The target was the crossover junction endodeoxyribonuclease RusA from Actinomycetes.

Target sequence: MTAILLGCDIPAAIICADVATGVAEPAITITVHGLPAPQGSKRHVGRGIMVESSAKVKPWRTDVKHAALAIVEALPDWTVLDGPLAVAMTFTFDRPKGHYRTGRNAHLLRETAPTRPAGMPDLSKLVRSTEDALTGVVWKDDARVVEYVRLGKWYAETDADDVLSVPGCVIHVWPLDEAVNTR

Starting minibinder sequence: MARRRRSSRNVEMEFVSLAFYVKFKVGDNPRAAERFLRMVAEARALPDPREQRRAVQEIYREIRRLLAQ

Predicted complex (target, then binder):
């Protein structure tokens, strides 16, 4: 049923990702490994000079793009999505070593260790850099994204949906109804 | 609660993604890429998802060490 609805032959591992929650199956799920990096603004820093705020964003966008290409090339009859879309993105980060105790207890978190990565990089800037990499591969234009179902930043050891064992991102995309008077 | 949380993670998709990551990031070093893909295949065959997740972490760490040289 689900594969027929999407008009593509989706690998069983991808299909299993969302079925248990009762949420409609996404048209595509992309799992990316790499170090998530924020979209930087080019800032005027004086004397008319504009500076890219992070050297890490281009490698991250490249990792996202290649992961997306690997998935879409494996799907028969894939076509770039051009209608309105809902999106979810779950970013995973390693804990800094400073969150752990030392010595023989180095496998244990300090009592003061944060539960979530509530510092930089900003979640909104991670979403922006990741969307840029998906344009032309997954969707026609970022403007097609009209809804975020779930966005989050997590540490890798957390046992929660879409959280990876290593740094990266899980991206889900759902097509939405295009027109009020579609027959 | 703890058992239910572990069942919500799909380690198989992590292995697929990790294999793509190797091919993309290490592909210009064919001997290293072959070694890492073999490690991924062996880890994927582990019977216990907790062992599988640990293997994903170890393989990823080794890839990052190589890339940092």
């Amino acid at each position: 049923m689900t594969a027929i609805l999407l008009g593509c032959d989706i690998p069983a591992a991808i299909i299993c990702a969302d079925v248990a929650t009762g949420v409609a199956e996404p048209a595509i799920t992309i799992t990316v490994h790499g170090l998530p990096a924020p979209q930087g603004s080019k800032r005027h820093v004086g004397r008319g000079i504009m500076v890219e705020s992070s050297a890490k964003v281009k490698p991250w966008r490249t990792d996202v793009k290649h992961a997306a290409l690997a998935i879409v090339e494996a799907l028969p009859d894939w076509t770039v999505l051009d209608g309105p879309l809902a999106v979810a993105m779950t970013f995973t980060f390693d804990r800094p070593k400073g969150h752990y105790r030392t010595g023989r207890n180095a496998h244990l978190l300090r009592e003061t260790a944060p539960t979530r990565p509530a510092g930089m990089p900003d979640l909104s800037k991670l979403v922006r850099s990741t969307e840029d990499a998906l344009t032309g591969v997954v969707w026609k234009d970022d403007a097609r994204v009209v809804e975020y179902v779930r966005l989050g930043k997590w540490y890798a050891e957390t046992d929660a949906d879409d959280v990876l064992s290593v740094p990266g991102c899980v991206i889900h995309v759902w097509p939405l109804d295009e027109a009020v008077n579609t027959r | 609660m703890a058992r239910r949380r572990r069942s919500s993670r799909n380690v198989e998709m992590e292995f697929v993604s990790l294999a793509f990551y190797v091919k993309f990031k290490v592909g210009d070093n064919p001997r290293a890429a072959e070694r890492f893909l073999r490690m991924v295949a062996e880890a994927r065959a582990l019977p216990d998802p907790r062992e599988q997740r640990r293997a994903v972490q170890e393989i990823y760490r080794e890839i990052r060490r190589l890339l940092a040289q």

All structures and outcomes came from a predictive model and its scoring of the interface, and none was confirmed by experiment.

In the first round, Lys25 to Arg, in the binder's first helix, was superior by the score. Both residues formed a salt bridge with Asp63 on a target helix, although the lysine's packing against it was lost and the binder shifted. The broader guanidinium group may have paired more favorably with the carboxylate. Arg25 entered the parent sequence.

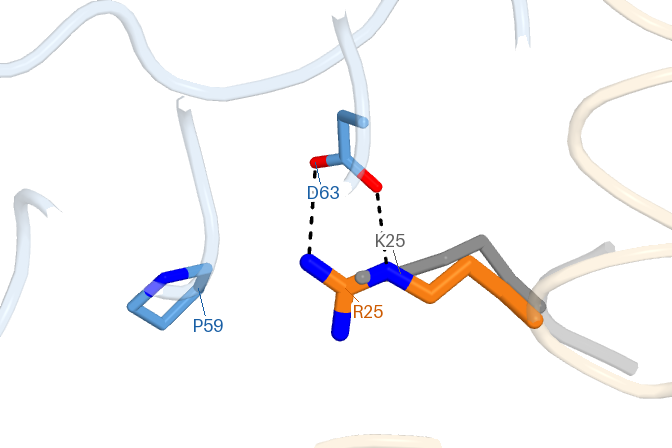
Lys25 to Arg, with the old side chain in gray, the new one in orange, and target Pro59 and Asp63 in blue. The close-ups each come from a single predicted structure, whose polar contacts are dashed; some don't hold up in repeat predictions, and the text doesn't count them.

The second round combined Arg6 to Phe with Phe24 to Asn, both in the first helix, and left the score essentially unchanged. As the binder moved, position 6 traded a salt bridge with target Asp161 for packing against target Val149, Arg150 and Trp174. Asn24 stayed against target His66 and added hydrogen bonds to it and to Asp63. Gains and losses may have cancelled, and neither replacement was kept.

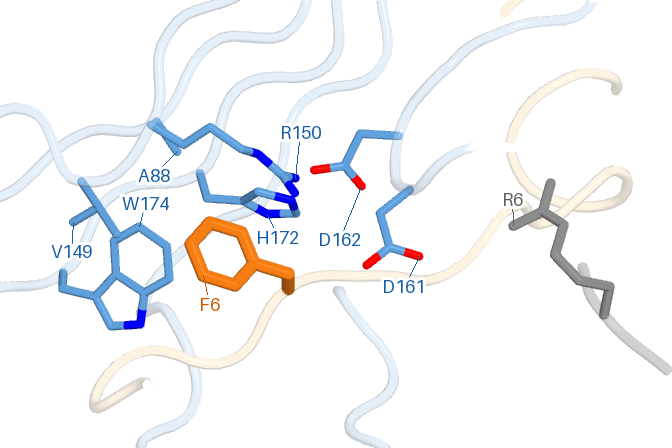
Arg6 to Phe near target Val149, Arg150, Asp161 and Trp174, with the old binder overlaid on the new pose.

Pairing Arg6 to Phe with Arg25 to Gln gave a design far inferior to the parent sequence. The binder shifted, Phe6 lay against target His172, and Gln25 offered target Asp63 only a neutral hydrogen bond. Since Phe6 had been tolerated in the preceding round, the lost charge at position 25, or the loss of both salt bridges together, was the likelier cause.

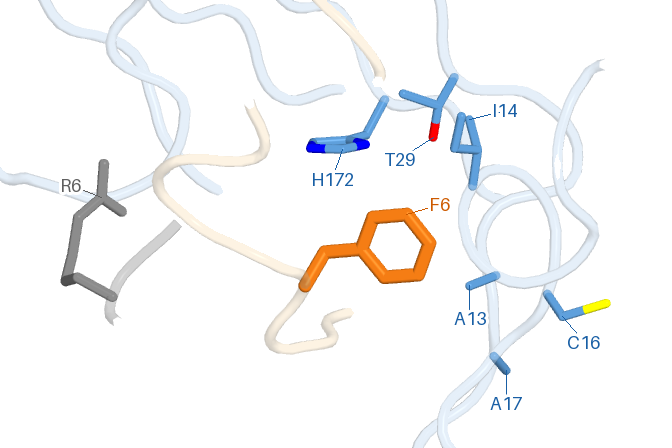
Arg6 to Phe near target Ile14 and His172, with the old binder overlaid on the new pose.

In the fourth round, Glu14 to Ser, in the first helix, was markedly inferior by the score. The glutamate had rested against target His33, Leu164 and Ser165, hydrogen bonding to both the side chain and backbone of Ser165. Serine was probably too short to reach that loop, and the variant could not be placed reliably on the target.

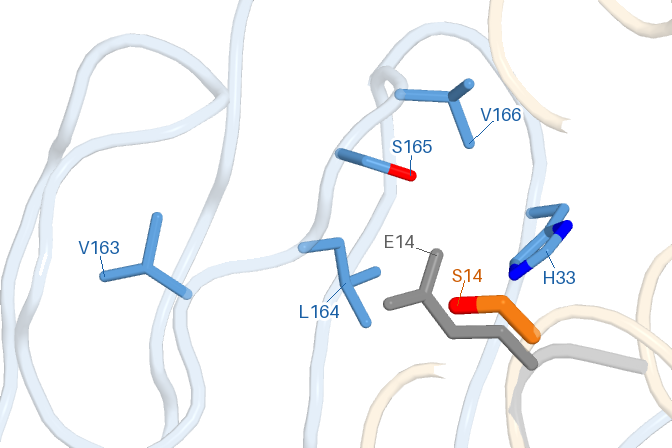
Glu14 to Ser beside target His33, Leu164 and Ser165.

The fifth round introduced Ser17 to Ile, Arg25 to Asn and, in the third helix, Arg53 to Phe, with a far inferior result. In the parent sequence, Ser17 sat against the target strand bearing Thr31 and His33 and hydrogen bonded to the Thr31 backbone, while the arginines engaged target Asp63 and Ser165. Isoleucine may have crowded the strand, but no dependable complex emerged and the effects could not be separated.

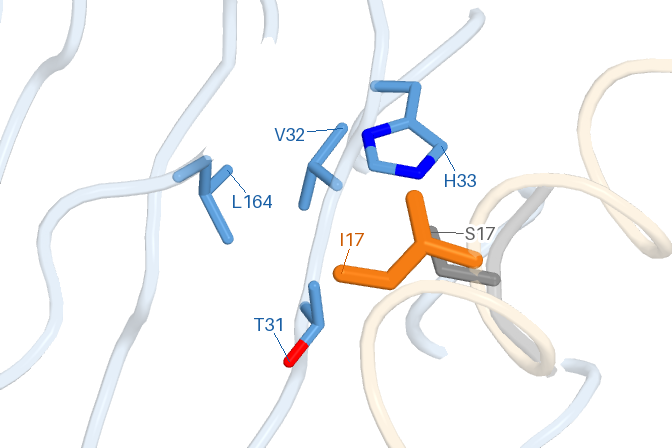
Ser17 to Ile beside target Thr31 and His33, superimposed on the parent pose.

Leu18 to Ala together with Arg25 to Glu was also greatly inferior by the score. Alanine shortened a first-helix side chain that had leaned on target His33, and glutamate put a negative charge where arginine had paired with target Asp63. Lost packing and repulsion were both plausible, although the variant's position was uncertain.

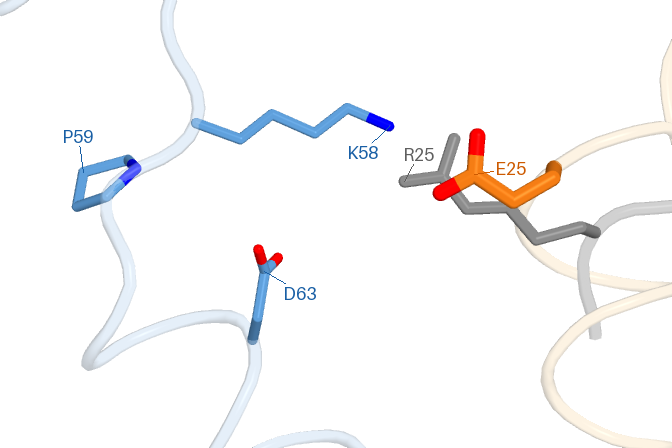
Arg25 to Glu near target Lys58, Pro59 and Asp63.

The seventh round, Ser17 to Val with Leu18 to Asn, proved far inferior. Both original residues had touched target His33. A branched valine might have fitted poorly so near the strand, while asparagine removed leucine's hydrophobic surface, but there was no trustworthy arrangement in which to check either idea.

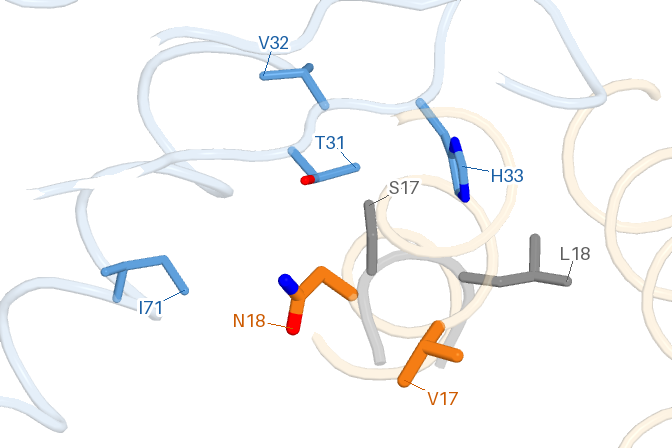
Ser17 to Val and Leu18 to Asn near target Thr31, His33 and Ile71, superimposed on the parent pose.

Next came Ser17 to Tyr, Tyr21 to Met and Tyr60 to Pro, which together were much inferior by the score. Binder Tyr21 had covered target His33, Gly34 and Asp63, and binder Tyr60 had met target Val166 and Pro167. The model found no convincing complex, perhaps because of bulk at position 17, the loss of these rings, or proline's disruption of the third helix.

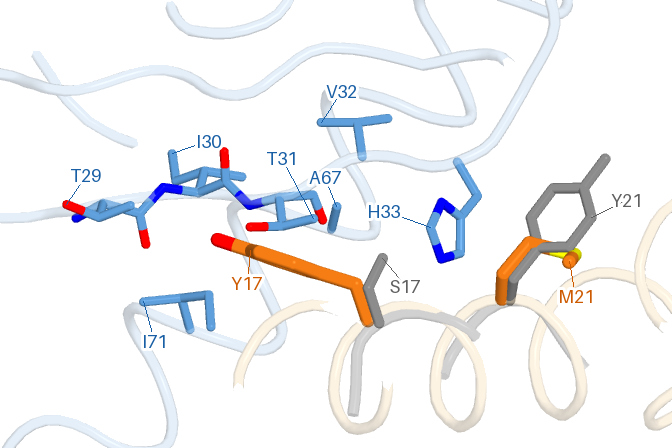
Ser17 to Tyr and Tyr21 to Met near target Thr31, His33 and Ala67, superimposed on the parent pose.

In the ninth round, Met13 to Phe, in the first helix, was inferior to the parent sequence. Either side chain only grazed target Thr31, so although the binder moved, the contacts did not explain the decline.

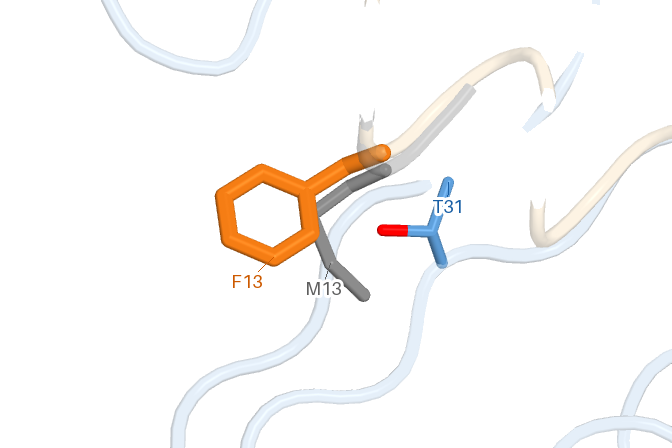
Met13 to Phe beside target Thr31.

The score was about level after Arg4 to Lys, and the replacement was not retained. The pose changed, but this binder loop position kept its charge and had no persistent contact with the target in either form.

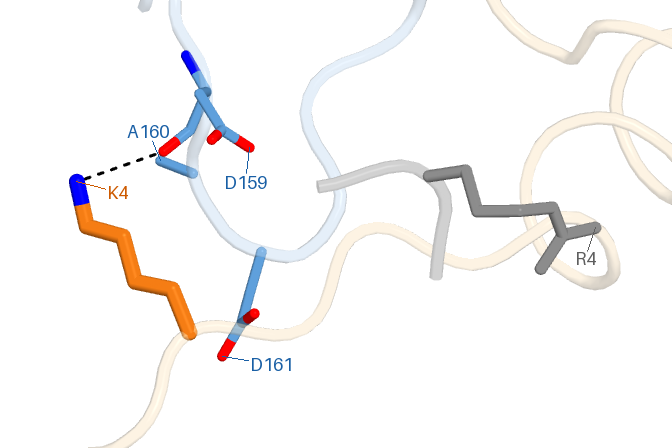
Arg4 to Lys near target Asp159, Ala160 and Asp161, with the old binder overlaid on the new pose.

The eleventh round joined Arg9 to His, Glu14 to Ile and Arg25 to Leu in a design that was far inferior by the score. Binder Arg9 had merely brushed target Ile14, whereas binder Glu14 and Arg25 had made polar contacts with target Ser165 and Asp63. Hydrocarbon side chains could not reproduce those bonds, which may explain why no reliable pose was found.

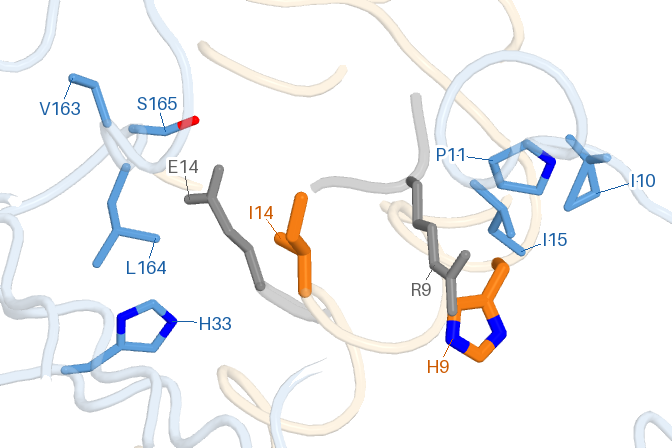
Glu14 to Ile and Arg9 to His near target Ile15, His33 and Ser165, superimposed on the parent pose.

Tested alone, Phe24 to Asn was comparable to the parent sequence and was not adopted. In a shifted pose, asparagine preserved the packing against target His66 and added a hydrogen bond to target Asp63. The aromatic ring therefore appeared dispensable.

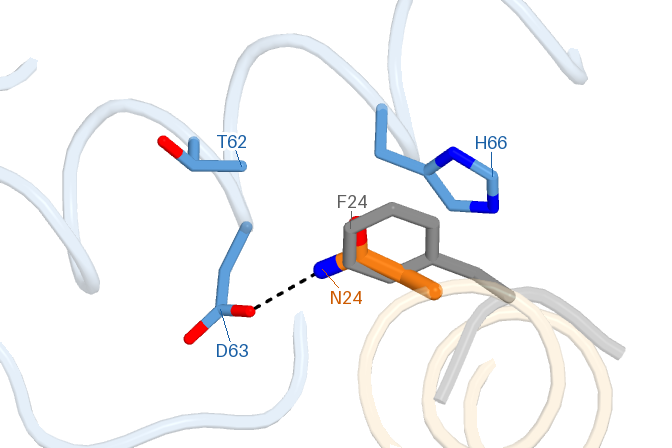
Phe24 to Asn beside target Thr62, Asp63 and His66.

With Ser17 to His and Phe24 to Ser, the thirteenth round was greatly inferior by the score. The binder's placement became uncertain. Serine may have been too small to pack against target His66, but the tolerance for Asn24 suggested that the larger residue facing target Thr31 and His33 was the more probable difficulty.

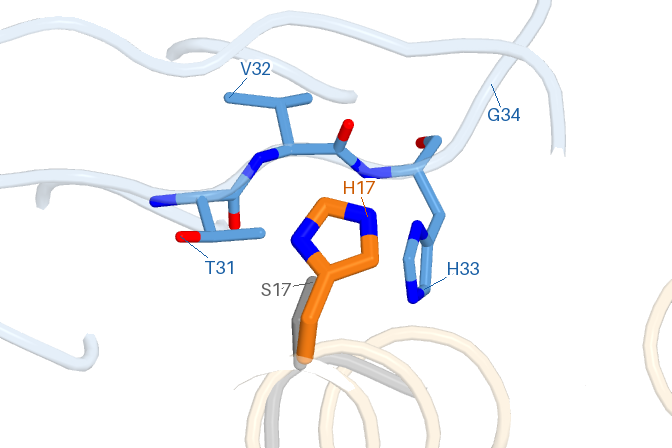
Ser17 to His beside target Thr31, Val32 and His33, superimposed on the parent pose.

The fourteenth round combined Phe24 to Asn with Tyr60 to Phe and was superior by the score. Asn24 remained against target His66. On the third helix, Phe60 kept the contacts with target Val166 and Pro167 and extended them to target His33, Gly34 and Leu35. Because Asn24 alone had been neutral, the gain pointed to Phe60, whose ring may have settled between the two target loops more easily without a hydroxyl to bury. Both replacements joined the parent sequence.

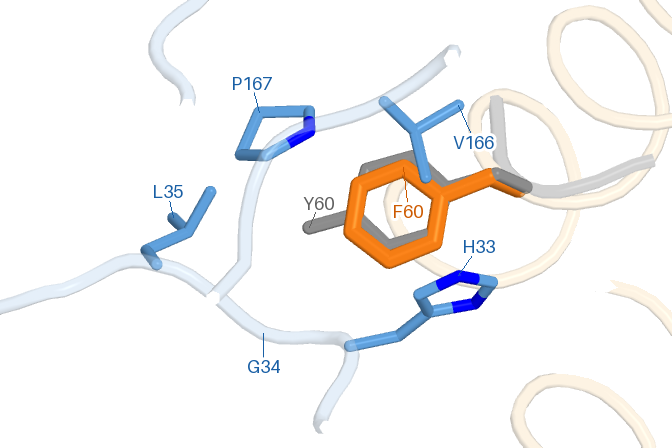
Tyr60 to Phe among target His33, Gly34, Leu35, Val166 and Pro167.

Against this new parent sequence, Glu14 to Thr was far inferior. Threonine made a backbone hydrogen bond to target His33 but lost glutamate's packing and its bonds to target Ser165. The binder shifted, Met13 took over from Phe20 against target Ile71, and Phe60 parted from target His33. As with serine, a short hydroxyl side chain seemed unable to replace the long carboxylate.

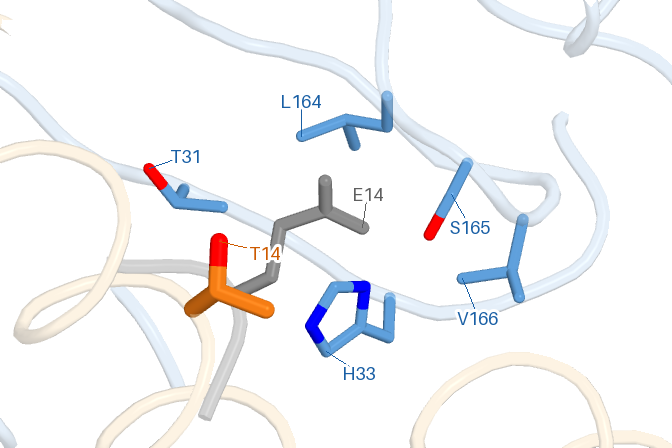
Glu14 to Thr beside target His33, Leu164 and Ser165.

The sixteenth round introduced Ser17 to Ala and, in the third helix, Gln57 to Ile and Arg64 to Gln, yielding a design superior by the score. Ala17 still packed against target Thr31 and His33, and Ile57 against target Ser165 and Val166, although both positions gave up hydrogen bonds to the target backbone. Gln64 retained only a glancing contact with target Leu35, while binder Glu14 gained a hydrogen bond to target His33. Nonpolar side chains may have been cheaper to bury at these sites, but no single replacement could be credited. All three were carried forward.

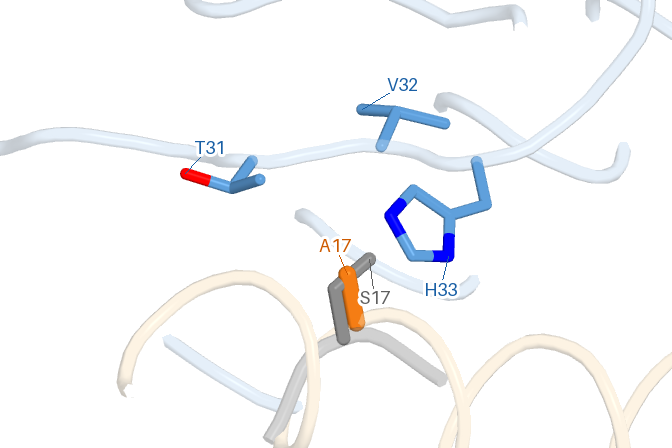
Ser17 to Ala beside target Thr31, Val32 and His33.

Glu14 to Tyr with Val56 to Trp was much inferior to the updated parent sequence. Tyrosine removed the carboxylate that had bonded to target His33 and Ser165, and tryptophan greatly enlarged a third-helix residue lying against target Val166. No credible complex was predicted, and lost bonds and crowding could both have contributed.

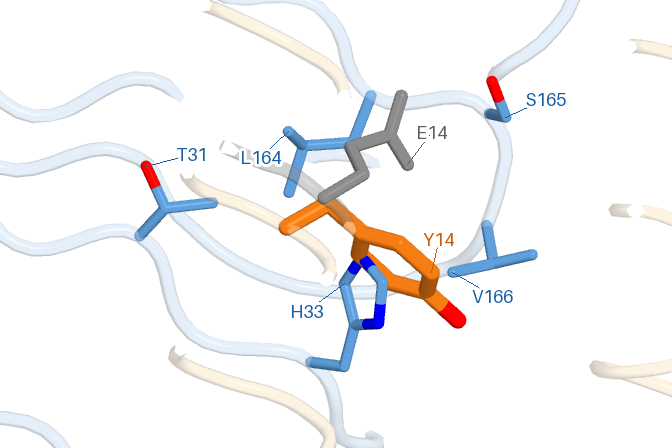
Glu14 to Tyr near target His33, Ser165 and Val166, superimposed on the parent pose.

The best design was thus that of the sixteenth round, carrying Ala17, Asn24, Arg25, Ile57, Phe60 and Gln64. It was far superior to the starting design by the score, and its interface was predicted with confidence.

Final sequence: MARRRRSSRNVEMEFVALAFYVKNRVGDNPRAAERFLRMVAEARALPDPREQRRAVIEIFREIQRLLAQ

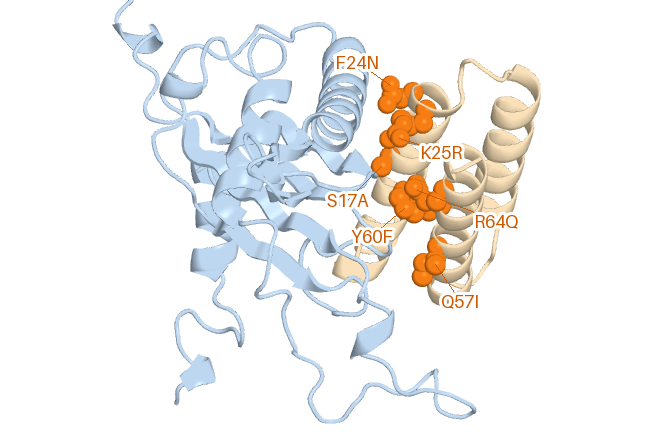
The final complex, with the target in pale blue, the binder in pale orange, and side chains that differ from the start as orange spheres.

Overall, the predictions favored a binder whose first helix presented glutamate at position 14 to target His33 and Ser165, a small residue such as alanine at 17 to the target strand at Thr31, and arginine at 25 to target Asp63. Binder Leu18, Phe20 and Tyr21 supplied the surrounding packing, although none was tested alone. On the third helix, the predictions favored a nonpolar patch of Val56, Ile57 and Phe60 around target Val166, with the ring reaching target His33 to Leu35. Binder positions 4 and 24, and apparently 6, tolerated some change. The predictions argued against replacing Glu14 or placing phenylalanine at 13 and, on the evidence of combined replacements, against enlarging residue 17, removing the positive charge at 25 or putting proline at 60.